The target is a CVNH domain-containing protein from Hypocreales.

Target sequence: MKYSAIILSAGLVATAAAKDVSVCKGTGFTECIPITSAWTCDNLESKDGRPFVSGKVTSWGSCDIFSKSGCTGISNTVDTDGWSKFPFDVLSIRC

Starting nanobody, numbered sequentially: DVQLQASGGGSVQAGGSLRLSCVASQNVTSFRQMGWYRQVPGSQRERVALIWEEYTDYAGSVEGRFTISRDNAKNSIYLQMNNLKPEDSAVYYCRARRLGNYWGQGTQVTVSS

In silico complex, binder last:
């Protein structure tokens, strides 16, 4: 479960923590998969071994993108405008 | 606080060129991203170009025609706009990002047929 929804008397307060991101194996946002990520580091799974080379946030706000697994290595930010060509291959993300 | 001052807009005929400038009040190397956005009234602001260190990224509609660059000594980024088309007409904004976003005021670019 990527979203944590906690129903309280003041309404739903926890569901806004996760963000949706499109990560793509081709530049220019081609050959994309959707992912959901939140405060913890998520390693991006590539079933065919090809790296993710473009991407954008499809929900709201921004996420940190990383060049190595475990949210290590070189980092930068991706937002709703995205990167049509990432500055590095992206192996993990934390939103 | 970060201040961004954009300039260089104006009117030009299609096929012409303009160069936009954005001067930052802090070292441009301190930002994780800098870039140019544009907005036509009634539309969402769209990113045109992005720069961080040696890395650049462009909207497909401007690829090959626009060039973003950075001059660390002048605390500035630039957008060289060549082969301008009427659809490039917009208010152009400079943006810098560290933890938060900083925006300059817009500069109008008008491209006539």
């Amino acid at each position: 479960m990527k979203y944590s929804a906690i129903i309280l008397s003041a309404g739903l307060v926890a569901t806004a923590a996760a963000k949706d991101v499109s990560v793509c194996k081709g530049t220019g946002f081609t050959e994309c998969i959707p992912i959901t990520s939140a405060w913890t580091c998520d390693n991006l799974e590539s079933k065919d071994g090809r790296p993710f080379v473009s991407g954008k946030v499809t929900s709201w706000g921004s996420c940190d993108i990383f060049s190595k697994s475990g949210c290590t290595g070189i980092s930068n930010t991706v937002d709703t405008d995205g990167w049509s060509k990432f500055p590095f291959d992206v192996l993990s993300i934390r939103c | 606080d970060v201040q961004l001052q954009a300039s260089g807009g104006g009117s030009v005929q299609a096929g012409g060129s303009l160069r936009l400038s954005c001067v930052a009040s802090q070292n441009v190397t301190s930002f994780r991203q800098m870039g140019w956005y544009r907005q036509v009234p009634g539309s969402q602001r769209e990113r045109v170009a992005l720069i961080w260190e040696e890395y650049t990224d462009y909207a497909g509609s401007v690829e090959g025609r626009f060039t973003i660059s950075r001059d660390n000594a002048k605390n500035s980024i630039y957008l060289q706009m060549n082969n301008l088309k009427p659809e490039d007409s917009a208010v152009y904004y400079c943006r810098a990002r560290r933890l938060g976003n900083y925006w300059g005021q817009g500069t109008q670019v008008t491209v006539s047929s």

All structures and binding effects here were computed, not measured.

The first mutant changed the nanobody's Arg32 to His and Asp57 to Tyr, and predicted affinity fell sharply. Arg32, in CDR1, had formed a salt bridge with the target's Asp64 and hydrogen bonds with Ser75, Asn76 and Thr77. Asp57, in CDR2, had hydrogen-bonded to the target's Ser84 and Lys85. The mutant could not be placed reliably, so neither change could be singled out, and the starting design remained the template.

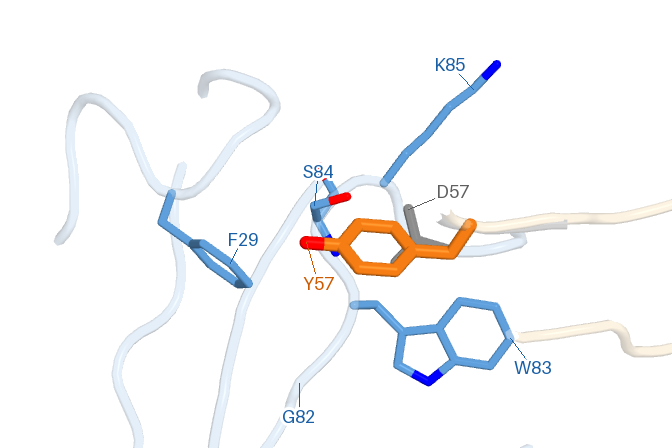
Asp57 to Tyr overlaid on the template's pose near target Trp83, Ser84 and Lys85, with the old side chain gray, the new one orange and the target blue. In every panel, a dashed line is a polar contact in that particular model; the text goes by what most predictions agree on, which may be fewer bonds.

Changing Leu50 to Phe gave a much poorer predicted binder. This CDR2 leucine had rested against the target's Trp83. No dependable model of the new complex emerged, but a larger, rigid ring may not fit where the branched leucine did.

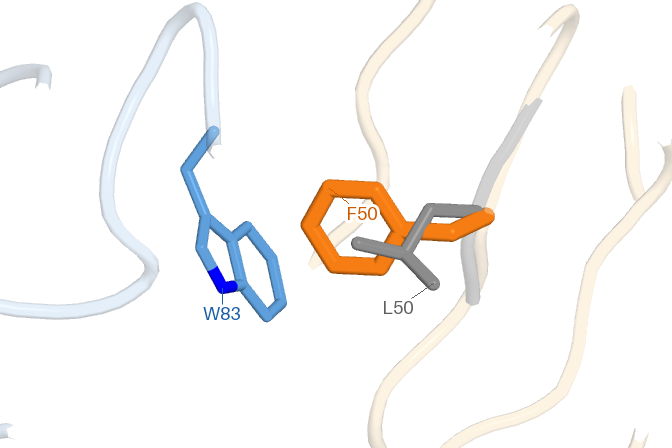
Leu50 to Phe overlaid beside target Trp83.

Arg32 to Lys with Tyr55 to Phe ranked better and became the template. Lys32 kept the positive charge but, of arginine's contacts, held only the backbone hydrogen bond to the target's Asn76. Phe55, in CDR2, lay against the target's Pro87 as tyrosine had, suggesting the hydroxyl was dispensable. These contacts do not explain the gain, and either change could have supplied it.

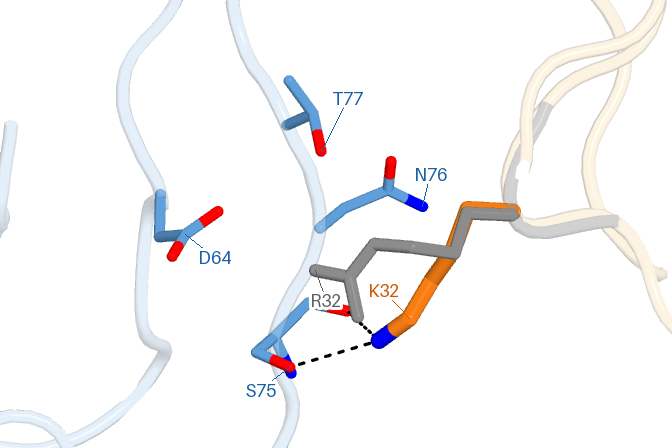
Arg32 to Lys near target Asp64, Ser75, Asn76 and Thr77.

On this new template, Asp57 to Leu was predicted to be strongly deleterious. Aspartate had touched the target's Trp83 and hydrogen-bonded to the Ser84 side chain and the backbone of Ser84 and Lys85. A leucine side chain cannot make such bonds, which may have mattered in this background, though the mutant's position was uncertain.

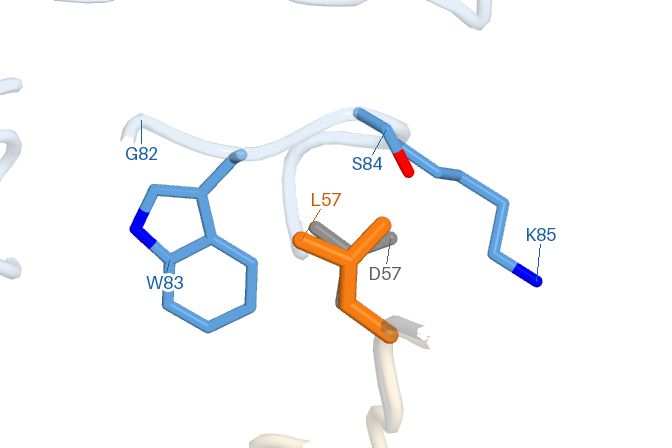
Asp57 to Leu overlaid near target Trp83, Ser84 and Lys85.

A mutant with Gln33 to Tyr and Tyr58 to Glu was far inferior by the score and had no trustworthy binding geometry. Gln33, in CDR1, had hydrogen-bonded to the target's Asn76 and the Thr77 backbone while touching Trp83, whereas Tyr58, in CDR2, only grazed Ser84. Losing the well-connected amide is the likelier cause, but it was not isolated.

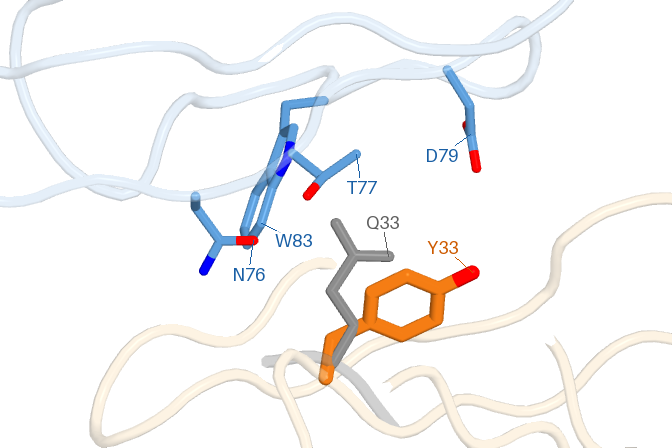
Gln33 to Tyr overlaid near target Asn76, Thr77, Asp79 and Trp83.

Combining Gln33 to Ile, Phe55 to Arg, Asp57 to Pro and Arg97 to His ranked far worse. The changes removed hydrogen-bonding groups at 33 and 57 and put a charge where a ring had met the target's Pro87. They also replaced a CDR3 arginine that reached the target's Ser62, Thr77 and Asp79. Without a credible complex, their effects could not be separated.

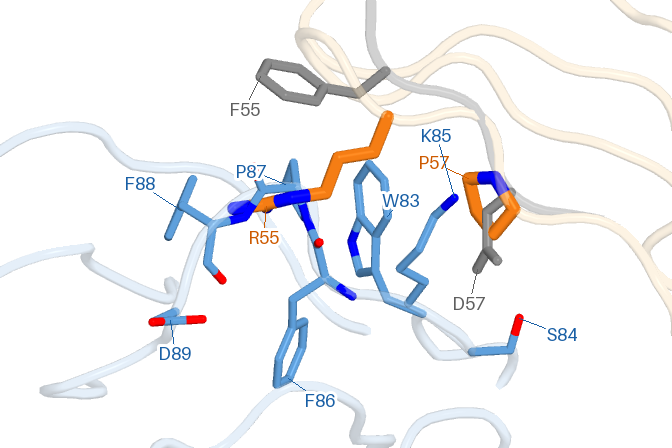
Asp57 to Pro and Phe55 to Arg overlaid along target Trp83 through Asp89.

Predicted affinity also dropped steeply with Gln33 to His, Leu50 to Trp, Phe55 to Trp and Asp57 to Trp. The old residues at 33, 50 and 57 had all touched the target's Trp83, and Phe55 had met nearby Pro87. Three new indole rings plausibly overcrowded this patch, although the arrangement was not resolved.

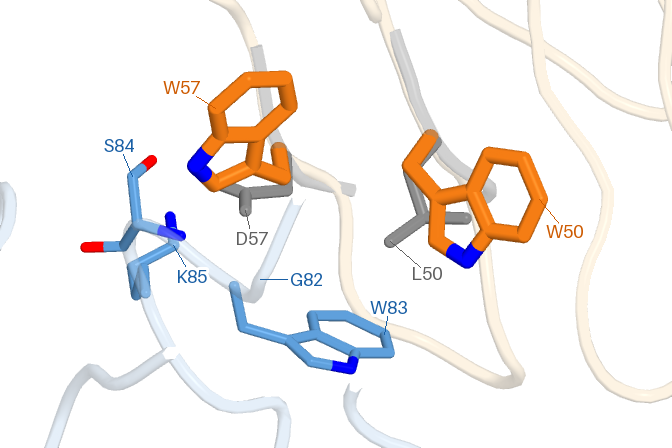
Asp57 to Trp and Leu50 to Trp overlaid near target Gly82 through Lys85.

Arg97 to Met alone was predicted to be beneficial and was carried forward. Methionine gave up the salt bridge to the target's Asp79 and the hydrogen bond to Ser62, keeping only the contact with Thr77. Evidently that salt bridge was not required. Perhaps the nanobody's Arg95, which had paired with Asp79 in the starting design, sufficed, and an uncharged side chain was easier to bury against Thr77.

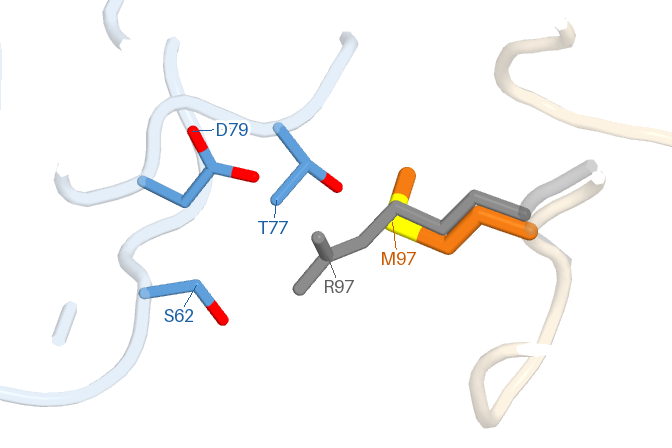
Arg97 to Met near target Ser62, Thr77 and Asp79.

The next mutant carried Val28 to Ile, Glu53 to Arg, Asp57 to Leu and Met97 to His. It was a better predicted binder and took over as the template. Positions 28 (CDR1) and 53 (CDR2) made no stable target contact before or after. Leu57 gave up aspartate's hydrogen bonds to the target's Ser84 but still touched Trp83, while His97 stayed against Thr77 and added a hydrogen bond to it.

Elsewhere, the nanobody's Lys32 lost a salt bridge to Asp64 that it had formed in the preceding template, gaining a hydrogen bond to Ser75 and contact with Asn76. Its Trp52 lost contact with Asn76. No single change can take the credit, and since Leu57 had been strongly deleterious alone, its effect apparently depended on the surrounding sequence.

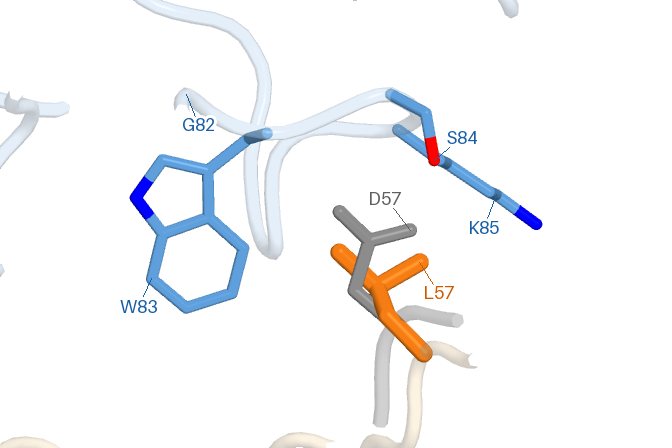
Asp57 to Leu near target Gly82, Trp83, Ser84 and Lys85.

Lys32 to His, Leu57 to Glu, Leu99 to Thr and Asn101 to Ser together ranked much worse. His32 kept its contacts with the target's Asn76 but lost both hydrogen bonds to Ser75. Glu57 still touched Trp83 and restored hydrogen bonds to Ser84 and Lys85, while CDR3 positions 99 and 101 remained without lasting contacts. The loss at 32 may have dominated; in any case, the recovered bonds did not rescue the mutant.

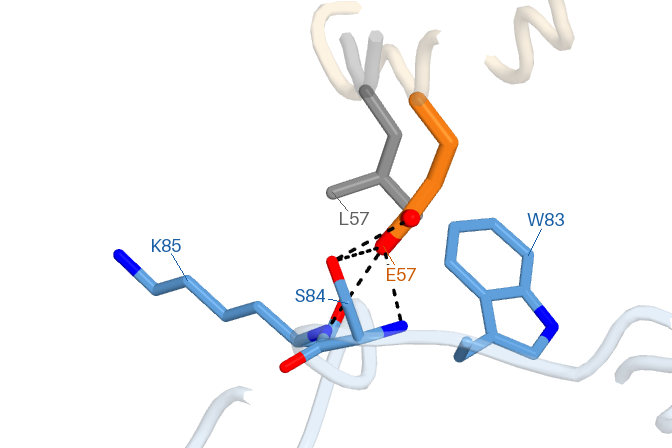
Leu57 to Glu near target Trp83, Ser84 and Lys85.

Leu50 to Phe, tried on the current template, again lowered predicted affinity greatly. This time the complex could be modelled, and phenylalanine met the target's Trp83 just as leucine had. The contacts do not account for the drop, but the same result in two backgrounds suggests that shape matters here beyond hydrophobicity.

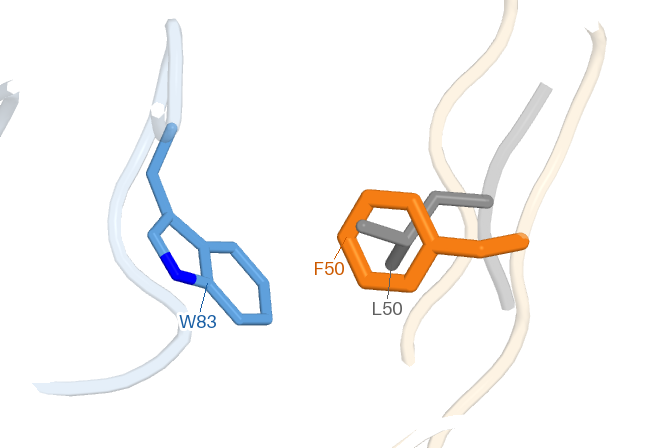
Leu50 to Phe beside target Trp83.

Leu57 to Ile with Arg95 to Leu produced a far poorer predicted binder of uncertain orientation. Isoleucine moved the branch point of a side chain that had touched the target's Trp83. Leucine at 95 removed CDR3's remaining salt bridge to Asp79. Leaving that acid unpaired seems the larger disturbance, though it was not tested separately.

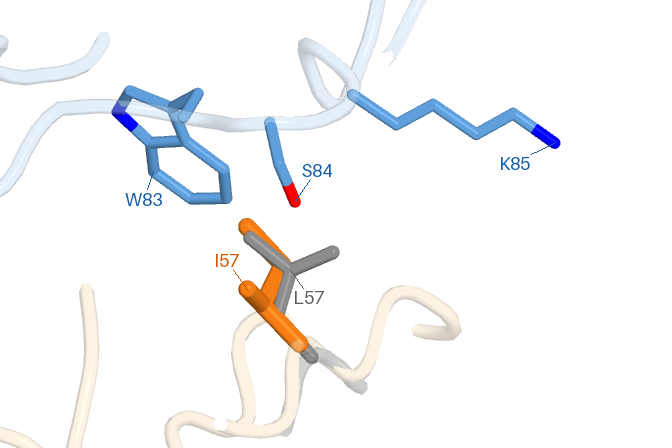
Leu57 to Ile overlaid near target Trp83, Ser84 and Lys85.

Gln33 to Tyr plus His97 to Ile was predicted to be highly deleterious. Both old residues had hydrogen-bonded to the target's Thr77, glutamine to its backbone and histidine to its side chain. No convincing complex was obtained. Because methionine had served at 97 without that bond, suspicion falls more on Tyr33, although isoleucine's branching could also have contributed.

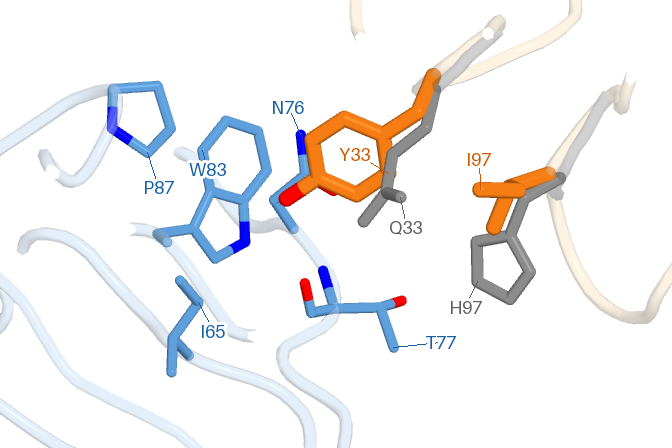
Gln33 to Tyr and His97 to Ile overlaid near target Asn76, Thr77 and Trp83.

With Lys32 to Tyr alone, predicted affinity fell a long way and the binding mode became uncertain. Lysine had lain along the target's Asn76 and hydrogen-bonded to both the backbone and side chain of Ser75. A stiff, neutral ring probably could not follow this strand as a flexible, charged chain did.

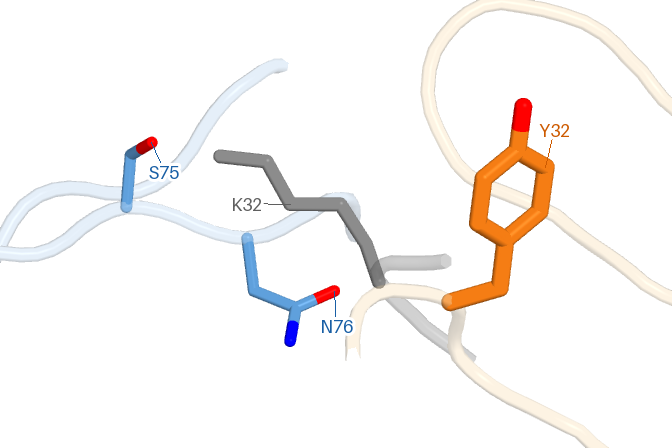
Lys32 to Tyr overlaid near target Ser75 and Asn76.

A mutant combining Lys32 to Leu, Gln33 to His, Phe55 to Glu and His97 to Tyr was greatly inferior by the score. It replaced three hydrogen-bonding partners of the target's Ser75 to Thr77 strand. It also put an acid in place of Phe55, which by now touched the target's Trp83, Lys85, Phe86 and Pro87. Any of these could have hurt, and the placement was too doubtful to tell.

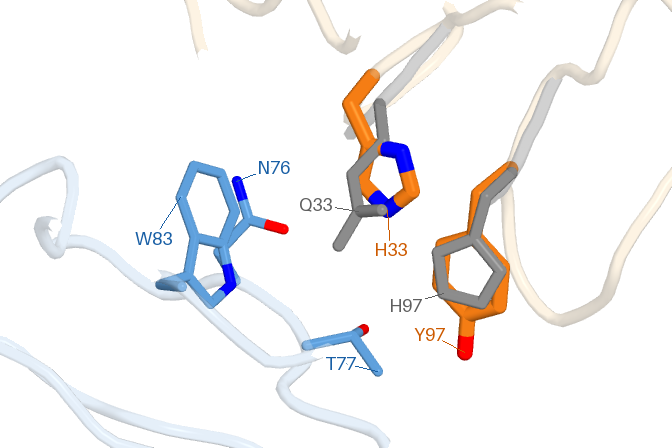
Gln33 to His and His97 to Tyr overlaid near target Asn76, Thr77 and Trp83.

Lys32 to Thr, Trp52 to Phe, Phe55 to Asn and Leu57 to Asn likewise ranked far worse, with no reliable complex. Threonine probably lacked lysine's reach toward the target's Ser75. The CDR2 changes shrank the ring that had covered the target's Ile74, Pro87 and Phe88, and made two nonpolar neighbors of Trp83 polar. Reduced hydrophobic burial is a plausible contributor.

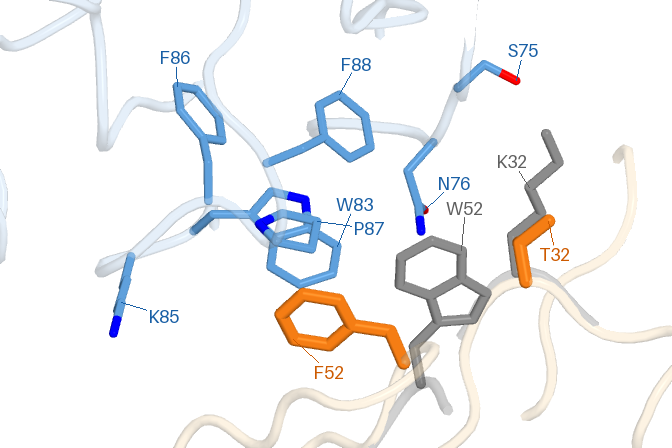
Trp52 to Phe and Lys32 to Thr overlaid near target Ser75, Asn76, Pro87 and Phe88.

Phe55 to Pro by itself gave a much poorer predicted binder that could not be positioned with confidence. Proline offers little of the surface that phenylalanine had spread over the target's Trp83, Lys85, Phe86 and Pro87, and its constrained backbone may also have distorted CDR2.

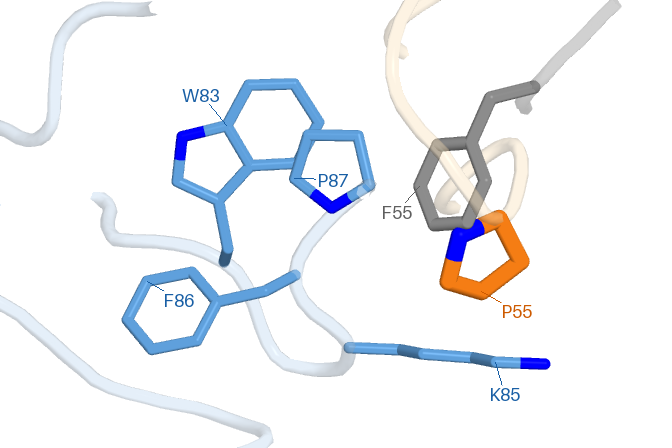
Phe55 to Pro overlaid near target Trp83, Lys85, Phe86 and Pro87.

The best design was therefore the template carrying Val28 to Ile, Arg32 to Lys, Glu53 to Arg, Tyr55 to Phe, Asp57 to Leu and Arg97 to His. It ranked far better than the start, with moderate confidence in its predicted interface.

Final sequence: DVQLQASGGGSVQAGGSLRLSCVASQNITSFKQMGWYRQVPGSQRERVALIWREFTLYAGSVEGRFTISRDNAKNSIYLQMNNLKPEDSAVYYCRAHRLGNYWGQGTQVTVSS

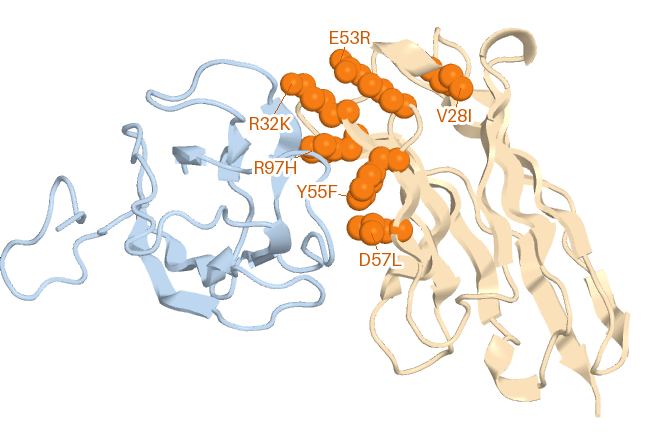
The whole final complex, with the target pale blue, the nanobody pale orange and side chains that differ from the start as orange spheres.

Along the target's Ser75 to Thr77 strand, the predictions favor flexible hydrogen-bonding residues: lysine or arginine at nanobody position 32 and glutamine at 33. At 97, uncharged methionine beat arginine against Thr77, and histidine served in the best design. Arg95 supplied the salt bridge to the target's Asp79, while the untested framework residues Tyr37 and Arg47 hydrogen-bonded to Asp81 and the Gly82 backbone.

Around the target's Trp83 and Pro87, the predictions favor closely fitted nonpolar side chains: leucine at 50, tryptophan at 52 and an aromatic ring at 55. Position 57 depended on context, with leucine favorable only as part of a combination. The clearest things to avoid are phenylalanine at 50, tyrosine at 32 and proline at 55, each strongly deleterious in the predictions on its own. Replacing Gln33, Trp52 or Arg95 also looks risky, although those changes were only tried alongside others.